Nanobody substitutions against an IS110-like transposase domain protein

The surface covered by this nanobody is a patch of helix, loop and strand, with acidic side chains on one stretch of the chain and a histidine among several arginines on another. It belongs to a transposase IS110-like N-terminal domain-containing protein from Mycobacteriales. All structures and outcomes here come from computed predictions of the interface, and no affinity is measured.

Target sequence: MAWTLGIDVAVRAEHQATLARDGATVWRGRKFWTRPADLERLWADLDLPDPAELTVVVEPTRNAWIVLAEWFRRHGARVAMVPQIR

Starting nanobody: AVQLQASGGGFVQPGGSLRLSCAASGFTSRNYAMGWFRQAPGKEREFVSAILVDVGRTYYADSVKGRFTISRDNSKNTVYLQMNSLRAEDTATYYCAARNLVTTTTGNYYDYWGQGTQVTVSS

Computed backbone of the complex, before any changes:
């Protein structure tokens, strides 16, 4: 199975996450802050057996994505950046 | 070149135990994951367990939780799978595999694979 966690990275608001499996949306609109408790709860809710099957996709907006990318990498997920079109 | 050497398979009765080992060489840092997969004849390869070698975080398939324990010895670059309370359905060829956590790979989740070691659970 291939899992994708798309994160809309925010600066003054909660981030929003969308989970997809094999390209089909499983859920969307999951809000969270960049704080350990929020991230651990999000991770636990994914309940993946093998984190290698997860790709976390972030938009590289300012520097807010860097902490998220490192957190997910250290938990075994793959991290990809969405190219900015601006 | 990265190489993985798996060992420790064998024949055991139901309820018995085995410990698999996977020795790694050729990695330049500890930013990698090692995992165990298994494949029985006529079945798809399935995930068993993985460990993030540097930080020690572990993951298990639901079918083995509570019975199998993955661990590491970083001084030997070796990962172990302690398999307890073995059942007939655990019979398979077990493969160790590894993945670099820093580099992005396309298409494949694990980039390096060892040769299989046979585990047979039967009366």
């Amino acid at each position: 199975m291939a899992w994708t966690l798309g994160i809309d990275v925010a600066v003054r608001a909660e981030h929003q996450a969308t989970l997809a499996r094999d390209g089909a949306t499983v859920w969307r609109g999951r809000k969270f802050w960049t704080r350990p408790a929020d991230l651990e709860r999000l991770w636990a809710d994914l309940d993946l057996p093998d984190p290698a099957e997860l790709t976390v996709v972030v938009e590289p907006t300012r520097n807010a994505w860097i902490v998220l990318a490192e957190w997910f990498r250290r938990h075994g997920a793959r991290v990809a950046m969405v190219p900015q079109i601006r | 070149a990265v190489q993985l050497q798996a060992s420790g398979g064998g024949f055991v009765q139901p309820g018995g135990s085995l410990r698999l080992s996977c020795a790694a060489s050729g990695f330049t840092s500890r930013n990698y994951a090692m995992g165990w997969f298994r494949q029985a004849p006529g079945k798809e390869r399935e995930f068993v367990s993985a460990i993030l070698v540097d930080v020690g975080r572990t993951y298990y398939a639901d079918s083995v939780k509570g019975r199998f324990t993955i661990s590491r010895d970083n001084s030997k670059n070796t990962v172990y799978l302690q398999m307890n309370s073995l059942r007939a359905e655990d019979t398979a060829t077990y493969y160790c595999a590894a993945r670099n956590l820093v580099t992005t790979t396309t298409g494949n989740y694990y980039d390096y694979w060892g040769q299989g070691t046979q585990v047979t659970v039967s009366s």

In the starting model, the binder's CDR2 loop lies against target Glu40, Trp43, Pro51, His75 and Gly76. CDR3 reaches target Asp50, Ala52, Glu53, Gly76 and Arg78, while framework Phe47 rests on target Pro49 and Asp50. Every substitution is in the binder, and each mutant is built on and compared with the template, meaning the best design so far.

When introduced into this binder, R57H/R99Y is predicted to impair binding severely. In the template, CDR2 Arg57 forms a salt bridge with target Glu40 and both packs against and hydrogen-bonds to target His75. CDR3 Arg99 lies on target Ala52 and hydrogen-bonds to the backbone of target Gly76. The mutant cannot be placed reliably. Losing these long, positive side chains plausibly loosens both loops, though their shares cannot be separated.

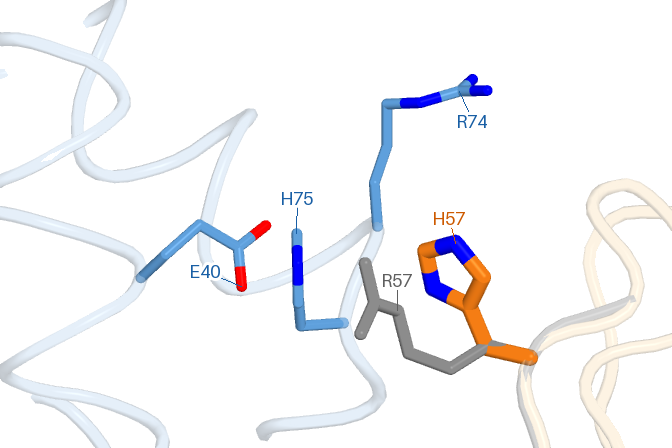
R57H overlaid on the template pose, with the old side chain in gray, the new one in orange, and target Glu40, Arg74 and His75 in blue. In every panel, a dashed line is a polar contact in that particular model; the text counts only contacts that most of the models share.

The predicted effect of Y59F/Y109R on affinity is detrimental. CDR2 Tyr59 rests on target Trp43 and Pro51 and hydrogen-bonds to the backbone of target His75, while CDR3 Tyr109 covers target Ala52, Glu53 and Arg78. Phenylalanine lacks the tyrosine hydroxyl, and arginine replaces a flat ring with a flexible, charged chain. Either could matter, but the mutant's pose is too uncertain to tell.

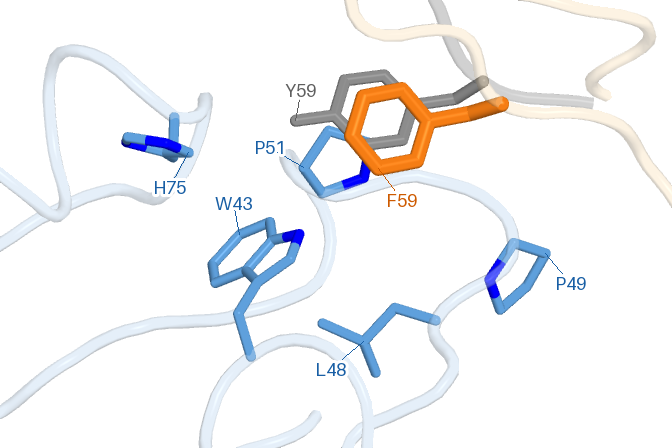
Y59F with target Trp43, Pro51 and His75.

Relative to the template, R99I/Y109K is expected to bind far worse, and no dependable complex emerges. An isoleucine side chain cannot donate the hydrogen bond that binder Arg99 offers target Gly76, and lysine gives up the ring of binder Tyr109. This pair alone does not show which loss counts.

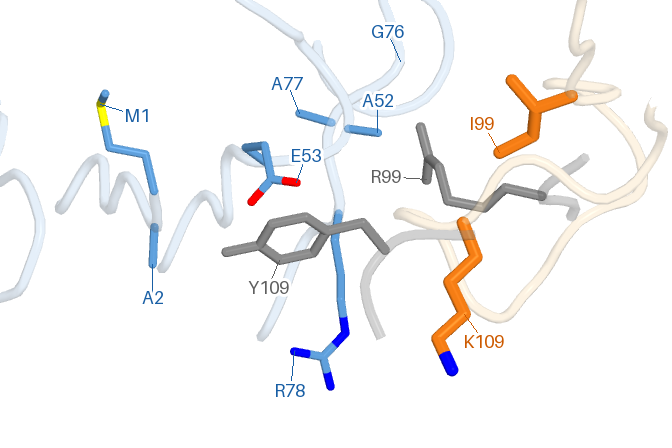
R99I/Y109K with target Ala52, Glu53, Gly76 and Arg78.

Introducing T105W greatly impairs modelled binding. CDR3 Thr105 hydrogen-bonds through its backbone to Arg78, on a target strand. Tryptophan has the same backbone atoms, so its large, rigid ring may instead keep the loop from settling against the strand. Without a trustworthy pose, that remains an inference.

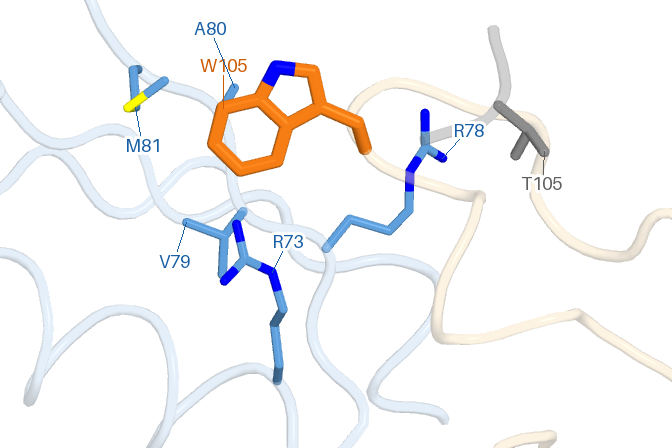
T105W overlaid on the template pose near target Arg73, Arg78 and Val79.

The computed effect of V55L/Y109L on affinity is beneficial, and this mutant becomes the template. CDR2 Val55 only grazes target Arg74, whereas the longer Leu55 packs against both Arg74 and His75 on the target helix. Binder Leu109 keeps only target Glu53 among the tyrosine's partners. Elsewhere, binder Leu52 leaves target Gly76, binder Arg57 loses its hydrogen bond to target His75, and binder Tyr59 stops packing on target Trp43. Better coverage of the helix may outweigh these losses, but neither substitution is tested alone.

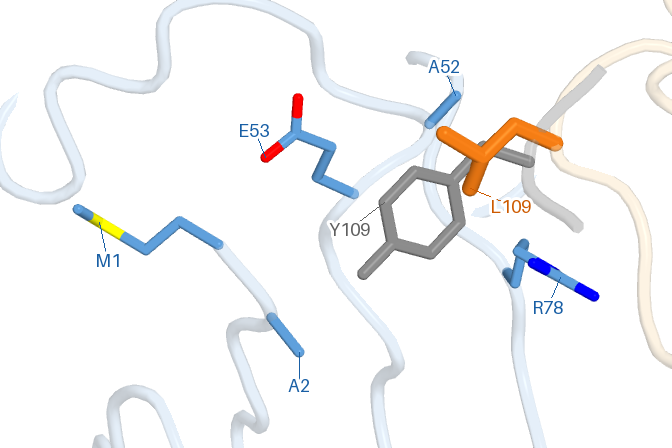
Y109L with target Ala52, Glu53 and Arg78.

Against this new template, R57L/T105R is predicted to bind far worse, with no settled placement. Leucine cannot replace the salt bridge from binder Arg57 to target Glu40. The other substitution adds positive charge where the binder backbone meets target Arg78, so the cause is not isolated.

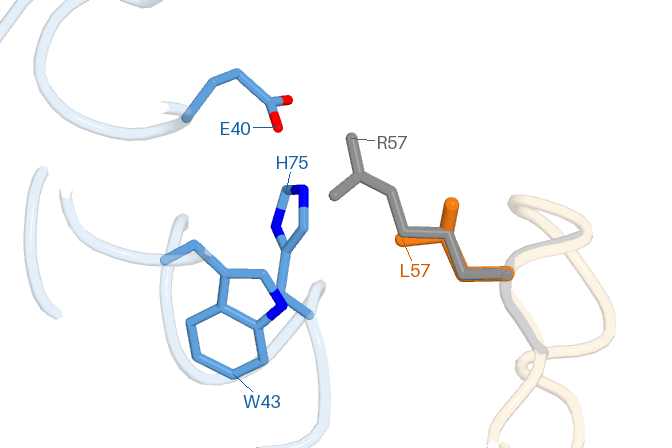
R57L overlaid on the template pose beside target Glu40, Trp43 and His75.

In this binder, D54E has essentially no effect on predicted binding, and it is not carried forward. CDR2 Asp54 forms a salt bridge with target Arg74. Glutamate keeps the charge but, with an extra methylene, finds no lasting partner, and the pose shifts. The bridge may be dispensable, or the shift may compensate for it.

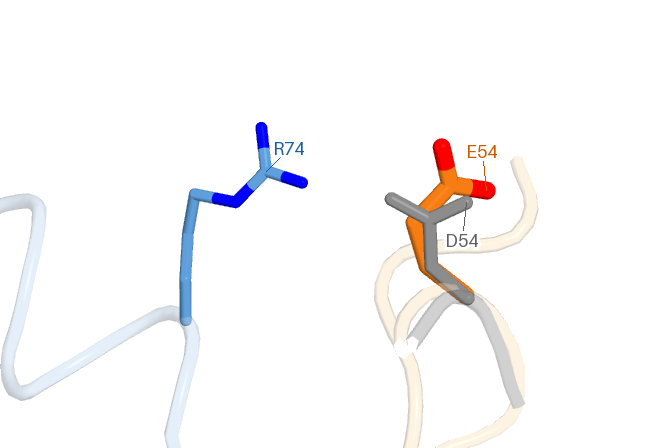
D54E with target Arg74.

The expected effect of L55D on affinity is strongly detrimental. Binder Leu55 lies against target Arg74 and His75, and the aspartate mutant has no reliable pose. Although an acid might seem suited to these neighbours, the position appears to need nonpolar contact with the arginine's carbon chain and the histidine ring. A short carboxylate supplies little of that and is costly to remove from water.

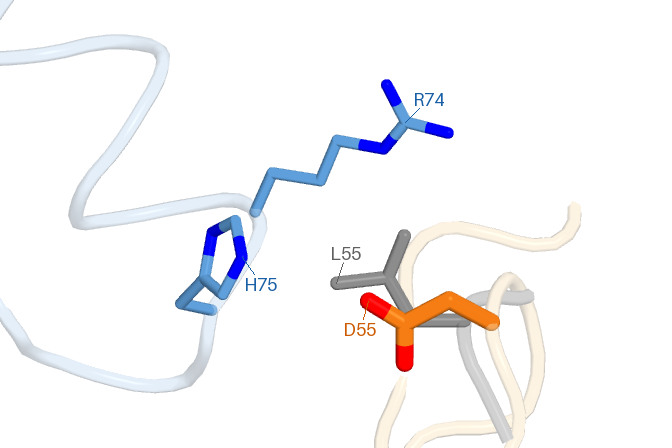
L55D overlaid on the template pose beside target Arg74 and His75.

Compared with the template, R57N/V102Y is modelled as a far weaker binder of uncertain orientation. Asparagine is neutral and much shorter than binder Arg57, so it cannot keep the salt bridge to target Glu40. CDR3 Val102 only brushes target Arg73, and a tyrosine there could add crowding.

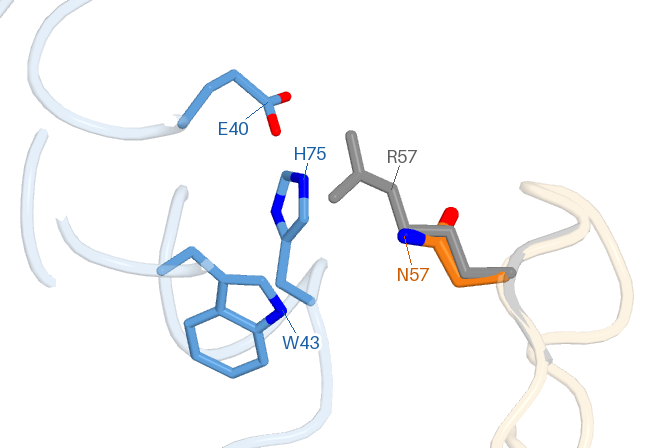
R57N overlaid on the template pose beside target Glu40, Trp43 and His75.

When introduced together, R57I/T104I sharply impairs predicted binding and leaves the complex undefined. CDR3 Thr104 has only marginal contact with target Arg73 and Val79, while binder Arg57 again loses the charge that pairs with target Glu40. Histidine, leucine, asparagine and isoleucine at position 57 all accompany large losses. This suggests that the arginine matters, although each comes with a second substitution.

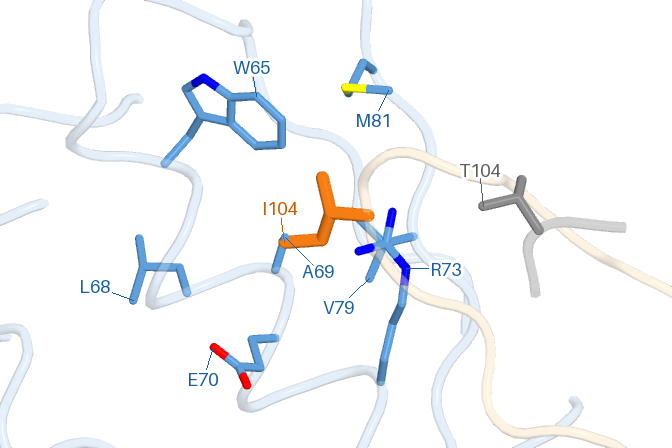
T104I overlaid on the template pose near target Arg73, Val79 and Met81.

For L52H/Y59F, the computed effect on affinity is very detrimental. In the current template, CDR2 Leu52 packs against target His75, and binder Tyr59 rests on target Pro51 while hydrogen-bonding to target Trp43. The mutant, which has no convincing pose, makes position 52 more polar and removes the hydroxyl at 59. Both mutants containing Y59F fare poorly, which hints at a role for that hydroxyl without establishing one.

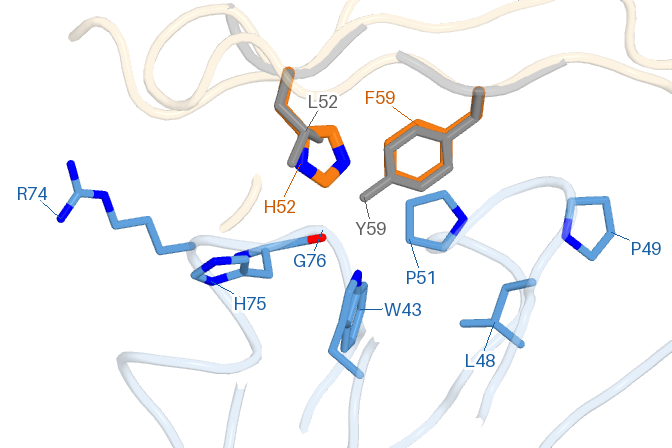
L52H/Y59F overlaid on the template pose near target Trp43, Pro51 and His75.

Relative to the template, G107W/L109W is expected to bind far worse. CDR3 Gly107 makes a backbone hydrogen bond to target Arg78, and binder Leu109 touches target Glu53. Two indole rings so close together may overfill the space, and replacing glycine restricts the backbone. The model is too uncertain to distinguish these explanations.

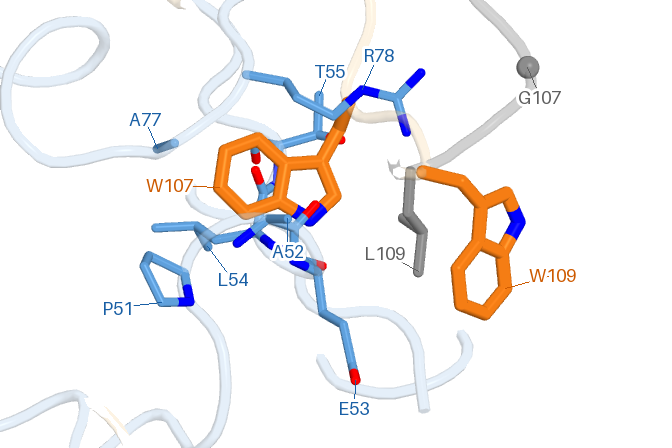
G107W/L109W overlaid on the template pose near target Ala52, Glu53 and Arg78.

Introduced on its own, L109K improves predicted binding and joins the template. Binder Leu109 packs only against target Glu53. Lys109 lies along both Ala52 and Glu53 of the target and adds a salt bridge to the latter, so its carbon chain and charged tip both seem useful. The earlier loss with R99I/Y109K now looks more attributable to R99I, although the template differs.

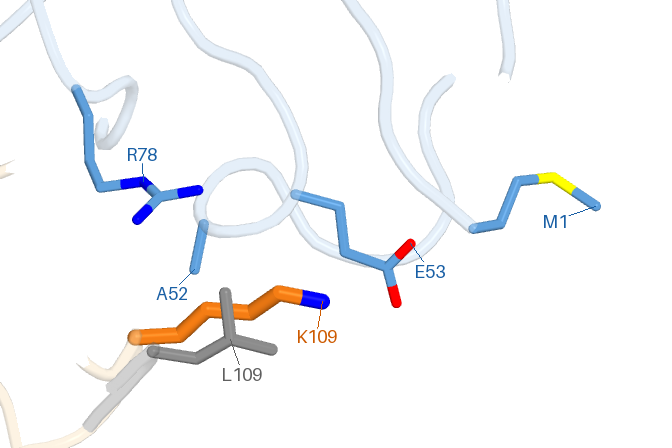
L109K with target Ala52, Glu53 and Arg78.

The modelled effect of R99A/T105R on affinity is severely detrimental, and no clear binding mode remains. Alanine removes most of the side chain with which binder Arg99 contacts target Ala52 and the backbone of target Gly76. Binder Thr105 only skims target Arg78 in this template, so it has less contact to lose.

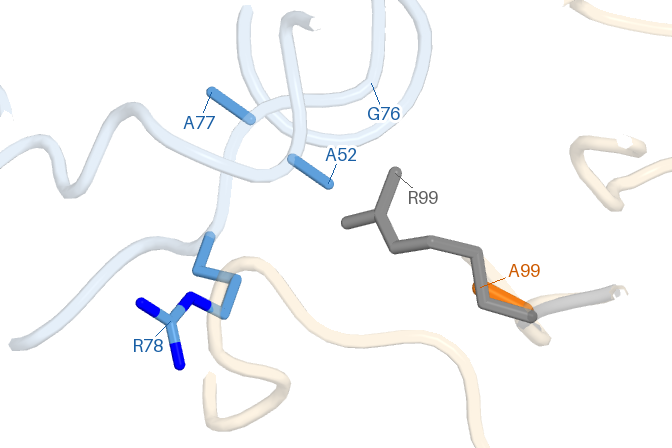
R99A overlaid on the template pose near target Ala52, Gly76 and Arg78.

Compared with the template, R99N/K109Y is predicted to bind far worse and cannot be positioned with confidence. Asparagine can donate a hydrogen bond but is probably too short to reach target Gly76 as binder Arg99 does. Restoring tyrosine at binder position 109 also forfeits the salt bridge to target Glu53.

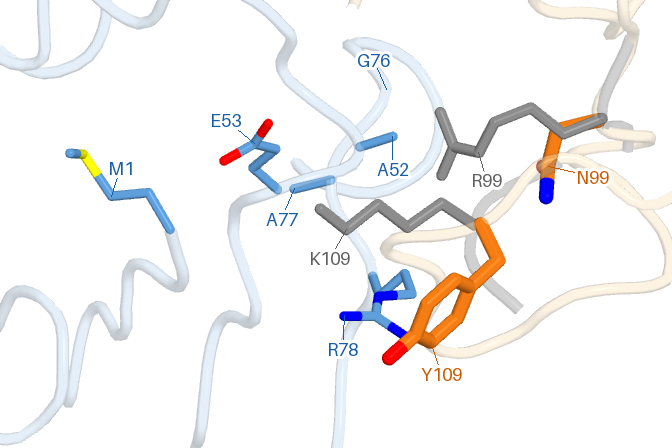
R99N/K109Y overlaid on the template pose near target Ala52, Glu53 and Gly76.

By itself, T105R leaves computed binding about the same, and the template keeps threonine. The light contact between binder Thr105 and target Arg78 gives way to an arginine with no persistent partner. Because R99A/T105R is built on this same template, its large loss points to R99A. A flexible arginine may escape crowding that tryptophan cannot, though T105W is made on the starting design, where this position is more closely engaged.

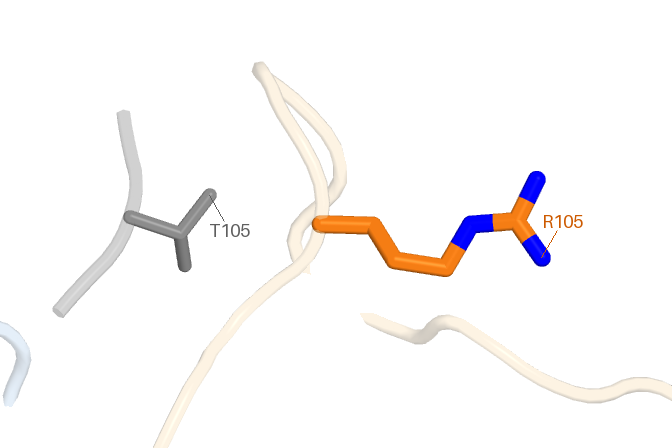
T105R with the template overlaid on the mutant pose and no target residue near enough to draw.

The predicted effect of N31D/L52I on affinity is beneficial, and both substitutions are kept. CDR1 Asn31 has no stable target contact, whereas Asp31 forms a salt bridge with target Arg73. Binder Ile52 packs against target His75 as leucine does, and binder Leu101 gains a backbone hydrogen bond to target Arg73. Engaging that arginine is a plausible source of the gain, but the two substitutions are not separated.

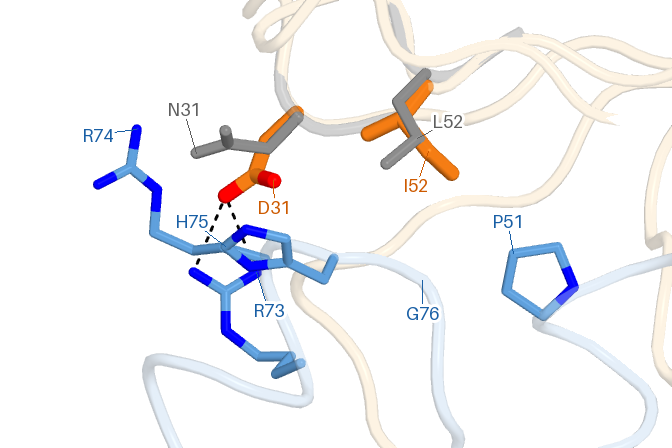
N31D/L52I with target Arg73, Arg74 and His75.

The best design overall carries N31D/L52I/V55L/Y109K relative to the start. It is predicted to bind far better than the starting nanobody, with moderate confidence in the modelled interface.

Final nanobody: AVQLQASGGGFVQPGGSLRLSCAASGFTSRDYAMGWFRQAPGKEREFVSAIIVDLGRTYYADSVKGRFTISRDNSKNTVYLQMNSLRAEDTATYYCAARNLVTTTTGNKYDYWGQGTQVTVSS

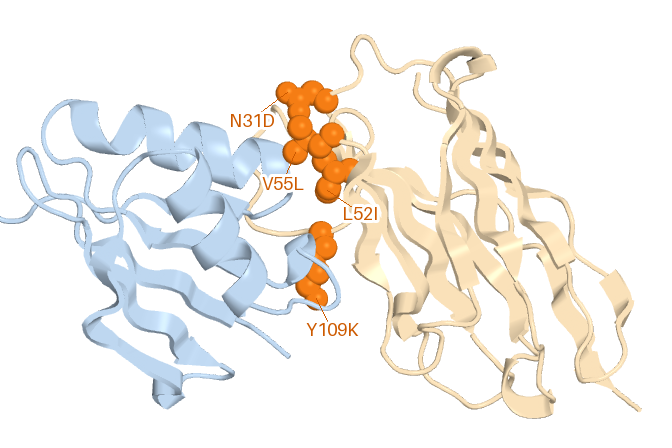
The final complex, with the target in pale blue, the binder in pale orange, and side chains that differ from the start as orange spheres.

Against this target, the predictions favor a binder that matches charge locally. Long, positive side chains suit the acidic stretch, with binder Arg57 meeting target Glu40 and binder Lys109 meeting target Glu53. Binder Arg99 supplies the reach to lie on target Ala52 and hydrogen-bond to target Gly76. On the basic helix, binder Asp31 and Asp54 pair with target Arg73 and Arg74 respectively, although the second bridge appears less important.

Between these charges, the models favor aliphatic side chains at binder positions 52 and 55 against target His75, and a tyrosine at 59 beside target Trp43 and Pro51. Binder Phe47 and Tyr110 cover the target loop around Asp50, and the backbones of binder Leu101 and Thr106 hydrogen-bond to target Arg73 and Arg78, though no substitution tests these positions. The clearest things to avoid are aspartate at binder position 55, tryptophan at 105 and trimming Arg99 to alanine. On the less direct evidence of paired substitutions, the predictions also disfavor replacing Arg57, removing the Tyr59 hydroxyl and crowding CDR3 with large rings.